Q: The target is a bacterial glutathione transferase: MITVHYLENSRAHRILWLLEELGVDYEVKTYARGPDMRAPKSLKAVHPLGKSPVIEDGGKVYAESGAIIEYLLDTYADGAFRPKHGTDGYRRYVYWLHYAEGSAMPLLVMKLLFSRIPRQVPFFLRPVANMISKGVASQFVDPQLADHTAYWESELAKDGLFAGSELTGADFAMSFPVEAAMSRVDGINDRPAIRRYLETIRARPAYQRALKKGGAYVYANS

The starting minibinder, 64 residues long, is: SQIAKIAALELIKVTLKYAKEFREEFGWIDAAEELEQIAEFLKEKAREANSDGDKEYARRIDAL

Modelled complex:
């Protein structure tokens, strides 16, 4: 029995989606975010670093989204969702699996951070803090997000998905960055390949089942 | 104005707090370094905006 420790409105949703695609039995333990939007300290009871997502299977704990995806594919997928080793598709799969957490997520969290910083200052300072924070984001974060999302558009235009024309672990990994970007990057809704990618994954019955079984996931409606 | 100076100091502090979290809690070293560079940019802009030469403000910027 797999237990998913699900933090609300987090990248843990893509793990539930993968589990539904694999057809394995699992249960969900849901964790709410605190007033500061941080993960609760109770996650440290599951893993010493208190991070999400985390799963338990067979008495063992697995952390790190990419490692969790690889574990689930190795254990339950019977060759599905992973290109054959040694092909160009495999190289793309490995690239996007690592890109999601190493390149996309830091920028997206940084963008969210600068939208939230004004809430961390005294109330009477917020109008000025908002103006400065927007200026910083527009100078340091938004150009990078524009470059990265143009890159996603170009790559998705090739085959419709990140590692080819068929769903792989890379598409589960990249689903959260793409969905999070829809509210954080100007003009992204006009990107046809990104829109088709989201339509493709959201049309899958397994994706819809994951929404019903998981905690809140605001990014599903972007 | 004094409000703009206080807001600048608070924003620099919060940016550095998040840089520390990126480094220590997430292990996002490159993004933490970018946040530190943004904090230095904000300090430079705060120093440039200190046209009346407020020495205590300058000292508070340097202490961050």

Where do they meet?

A: Two binder helices and their connecting loop lie against a largely helical, hydrophobic surface spanning target P106 to Q144, with target loop residues R38 and K51 alongside. Every structure and outcome here is computed, and none is measured.

Q: Call the best design so far the template. In binder helix 1, F22 rests against target V109 and M110. True or false: F22->V leaves binding about equal?

A: False; predicted binding is weaker. The candidate has no reliable pose, but valine is probably too short to replace the ring.

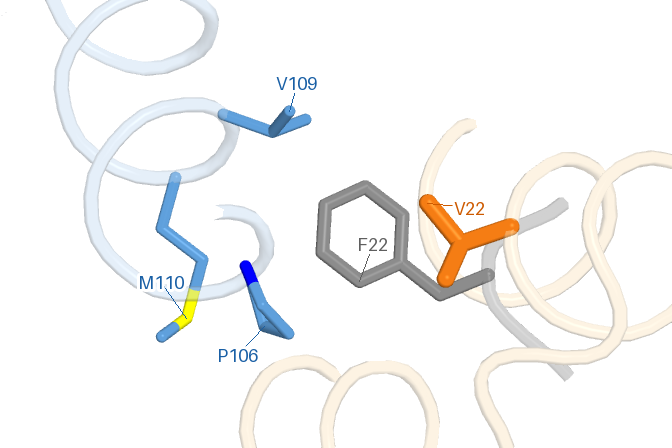
F22->V beside target P106, V109 and M110, with the old side chain gray, the new one orange and target residues blue. Throughout, dashed lines are the polar contacts of just the one model drawn; a bond that most other predictions lack is treated as absent in the text.

Q: Y18, also in helix 1, touches target L113, I117 and Q120. Does Y18->T hurt or help?

A: It hurts predicted binding badly. No dependable pose emerges; small threonine presumably cannot cover the same surface.

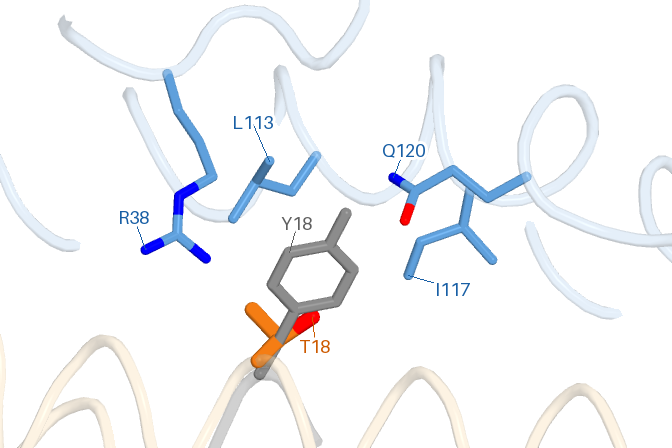
Y18->T with target R38, L113, I117 and Q120.

Q: The binder's loop residue W28 lies on target P106 and V109. What would you expect from W28->V?

A: Expect weaker binding. The candidate's placement is uncertain, though this patch likely needs tryptophan's broad face.

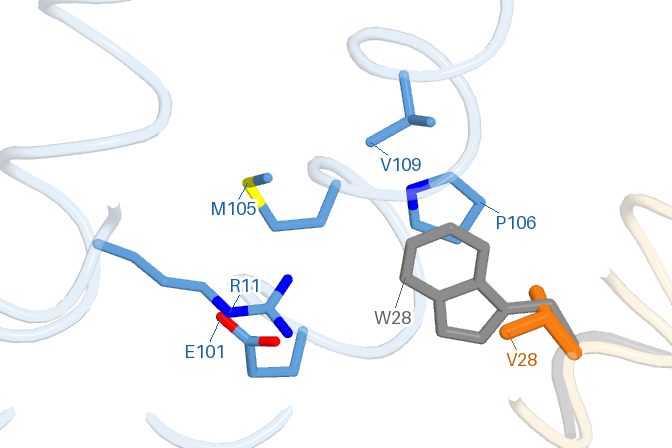
W28->V laid onto the earlier design's pose, near target M105, P106 and V109.

Q: I6 in helix 1 contacts target L125. Which way does I6E's substitution, I6->E, push binding?

A: Upward in the predictions, so this becomes the template. E6 still touches target L125, while binder A7 loses that contact and binder E10 gains target P122. Glutamate may suit a partly exposed position, its stem packing while its charge faces water.

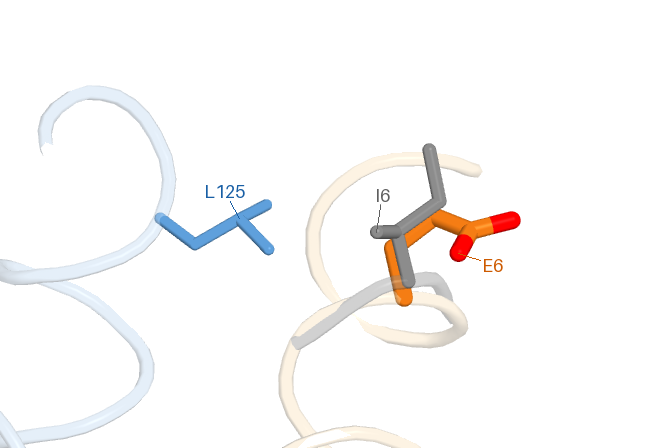
I6->E next to target L125.

Q: In helix 2, E34 touches target M110 and hydrogen-bonds to target Q144. Is it true that E34->A binds about as well as the template?

A: No; it is predicted to bind far worse. There is no trustworthy pose, but alanine cannot make that side-chain hydrogen bond and probably sacrifices packing too.

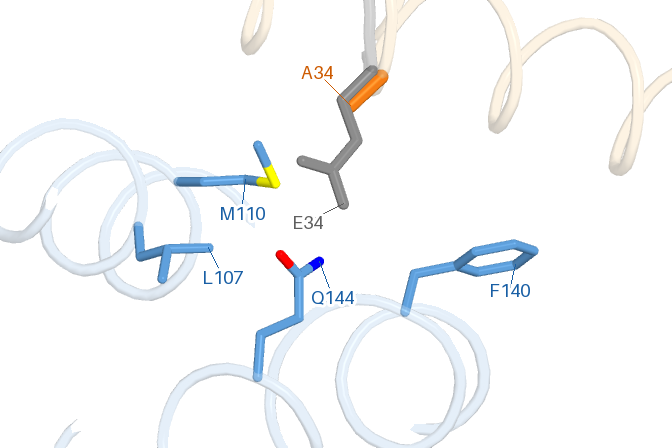
E34->A with target L107, M110, F140 and Q144.

Q: Back to binder E6, against target L125. Does E6->N help or hurt?

A: It hurts computed binding. Asparagine keeps the contact, so the contacts don't explain the drop. Glutamate's charge or length may matter.

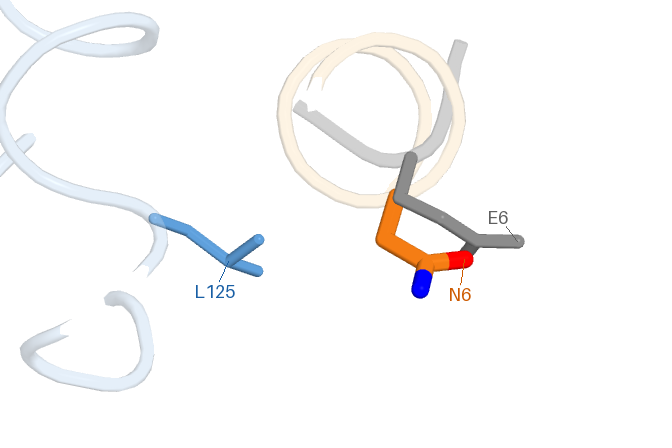
E6->N beside target L125.

Q: I3 in helix 1 grazes target F124, L125 and V128, while F41 in helix 2 meets target Q139 and F140. What should I expect from I3->V with F41->I?

A: Expect binding to weaken. V3 settles against target L125, and I41 retains only target F140. Losing the ring may be the cost, but the substitutions aren't separated.

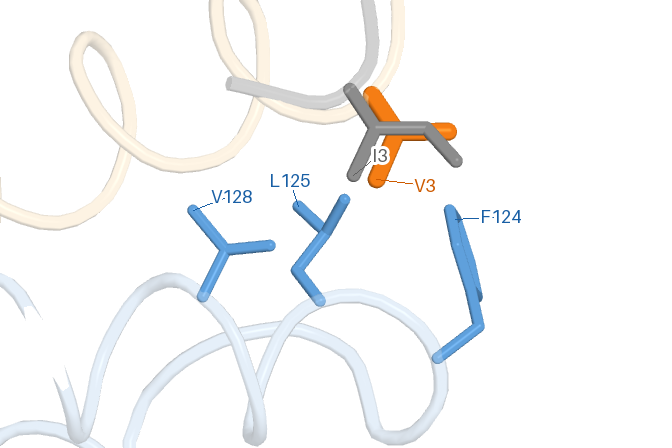
I3->V with target F124, L125 and V128.

Q: Where does F41->L alone, replacing that same ring against target Q139 and F140, send binding?

A: Steeply downward, by prediction. L41 holds only target F140, and binder A7 regains target L125. An aliphatic side chain seems a poorer partner for F140 than an aromatic one.

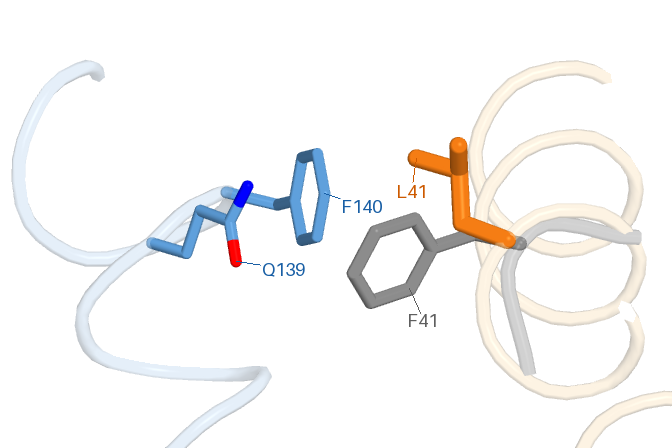
F41->L beside target Q139 and F140.

Q: Take binder W28 again, on target P106 and V109. True or false: the W28->Y candidate roughly matches the template?

A: False; modelled binding is much weaker. Y28 keeps target P106 but loses V109. Binder Y18 also stops packing against target Q120, while binder A7 picks up target L125. Since valine falls short too, tryptophan's size probably matters.

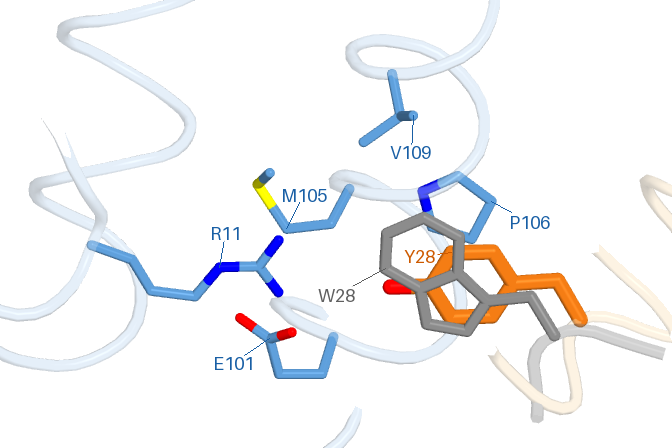
W28->Y near target M105, P106 and V109.

Q: E10 in helix 1 leans on the target's loop at V121 and P122. Does E10->Y hurt or help?

A: Neither, as predicted, and the template stays. Y10 keeps both contacts; binder I3 gains target L125, and binder V14 loses target Q120. Either side chain apparently supplies enough packing.

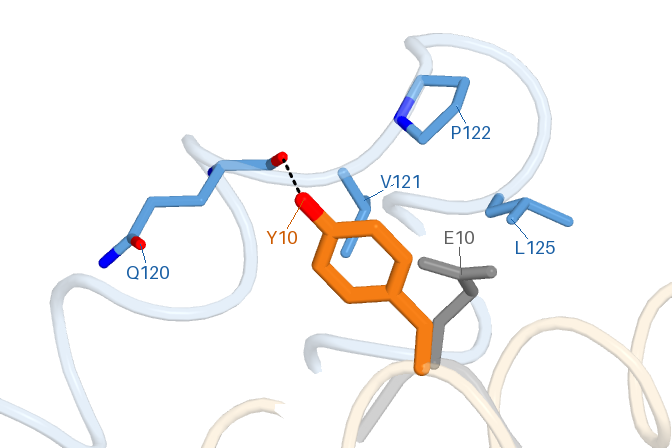
E10->Y with target Q120, V121, P122 and L125.

Q: G27 in the binder's loop has no consistent target contact. What would G27->S do?

A: Expect roughly unchanged binding, so glycine stays. Serine just brushes target K51, and binder E25 gains a salt bridge to target R38 without evident benefit.

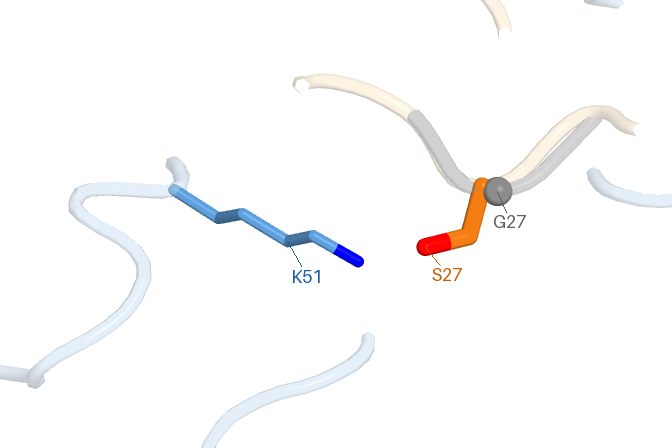
G27->S near target K51.

Q: A7 in helix 1 sits against target V128 and A129. In which direction does A7->Y move binding?

A: Sharply downward in the predictions. The candidate cannot be placed reliably; tyrosine is probably too bulky where the helices approach so closely.

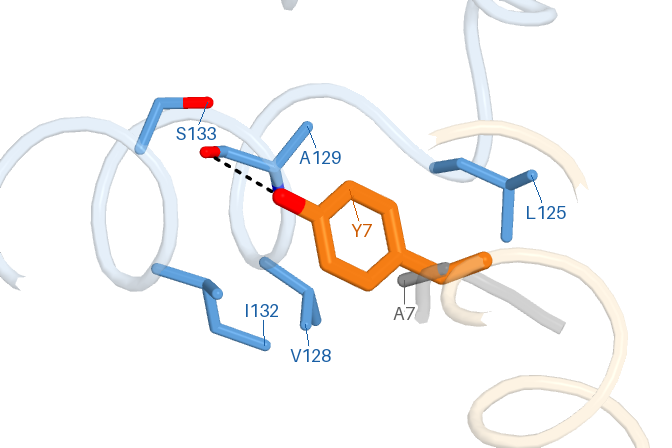
A7->Y among target L125, V128, A129, I132 and S133.

Q: Binder E10 touches target V121 and P122. Binder Y18 contacts target L113, I117 and Q120, hydrogen-bonding to the last in this template. True or false: E10->M with Y18->F leaves binding about equal?

A: False; the pair is predicted to bind worse. M10 keeps only target V121, and F18 keeps target L113 and I117, while binder E25 gains a salt bridge to target R38. Losing the hydroxyl's bond to Q120 is a plausible cause, though neither substitution is isolated.

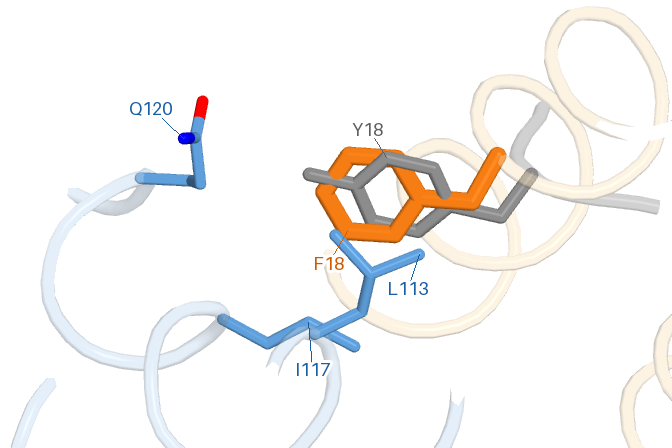
Y18->F with target L113, I117 and Q120.

Q: V14 in helix 1 meets target I117 and Q120. Does V14->E help or hurt?

A: It helps predicted binding and joins the template. E14 packs against target I117 alone, and binder L11 gains target S133. These contacts offer no clear explanation.

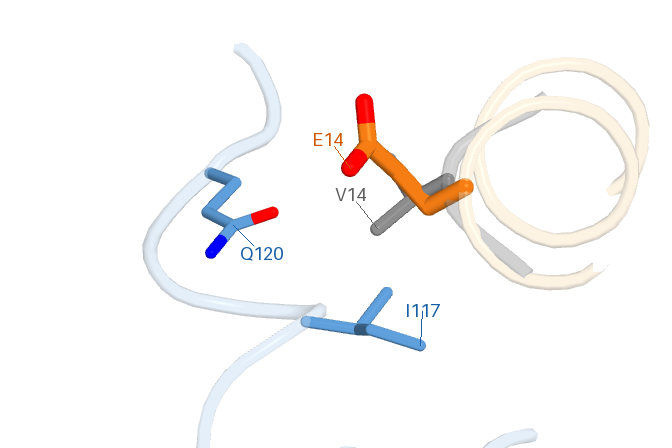
V14->E beside target I117 and Q120.

Q: F26 in helix 1 rests on target K51, and binder F41 on target Q139 and F140. What do you expect from F26->M with F41->W?

A: Expect stronger binding; both carry forward. M26 only skims target R11 and K51, while W41 lies against target F140. A larger ring there would fit the apparent aromatic preference, but the gain belongs to the pair.

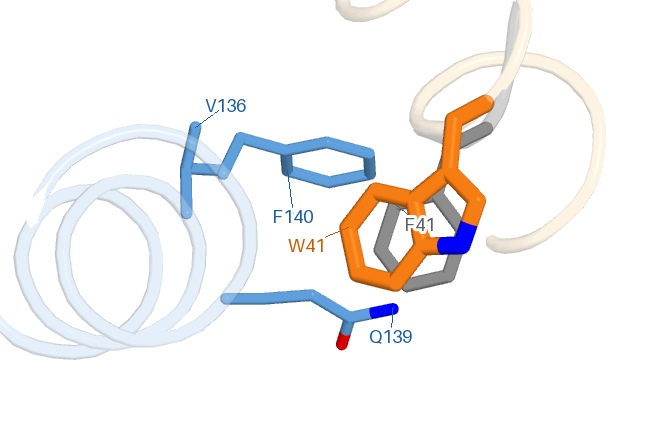
F41->W with target V136, Q139 and F140.

Q: L11 in helix 1 touches target I117, A129, I132 and S133. Which way does L11->V push binding?

A: Upward, by prediction, making this the template. V11 gives up target S133 and keeps the three hydrophobic partners. The smaller side chain may fit more comfortably among them.

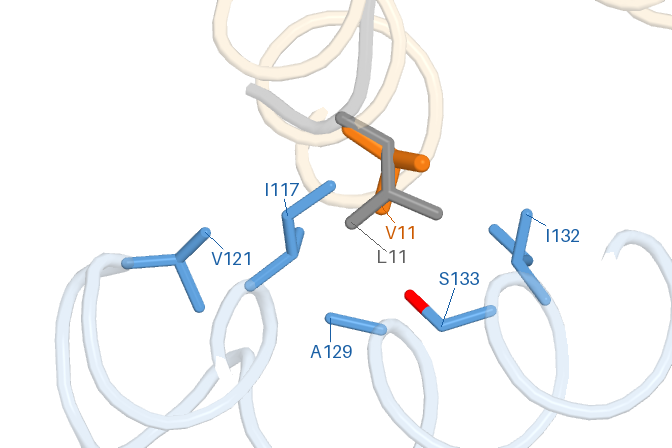
L11->V among target I117, V121, A129, I132 and S133.

Q: Which candidate is best overall?

A: The one combining I6->E, L11->V, V14->E, F26->M and F41->W, predicted to bind far better than the start, with a confidently modelled interface: SQIAKEAALEVIKETLKYAKEFREEMGWIDAAEELEQIAEWLKEKAREANSDGDKEYARRIDAL

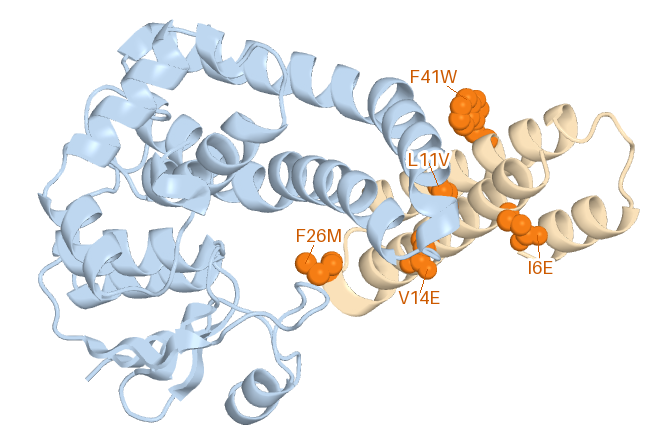
The final complex, with the target pale blue, the binder pale orange and side chains that differ from the start as orange spheres.

Q: What does this target want from a binder?

A: The predictions favor large aromatics along its hydrophobic surface: binder Y18 on target L113 and I117, F22 on target V109 and M110, W28 on target M105, P106 and V109, and phenylalanine or tryptophan at binder position 41 against target F140. Binder L35, I38 and L42 add packing across target M110, F114 and V136, though no candidate varies them.

Polar contacts border this core in the model. Binder E34 hydrogen-bonds to target Q144, binder Y18 does so to target Q120, and binder E21 and E25 form salt bridges with target R38.

Along helix 1, the predictions favor compact alanine at 7 and valine at 11, with glutamate at 6 and 14, while position 10 tolerates tyrosine. They argue against adding bulk at 7, trimming E34 to alanine, or shrinking the aromatics at 18, 22, 28 and 41.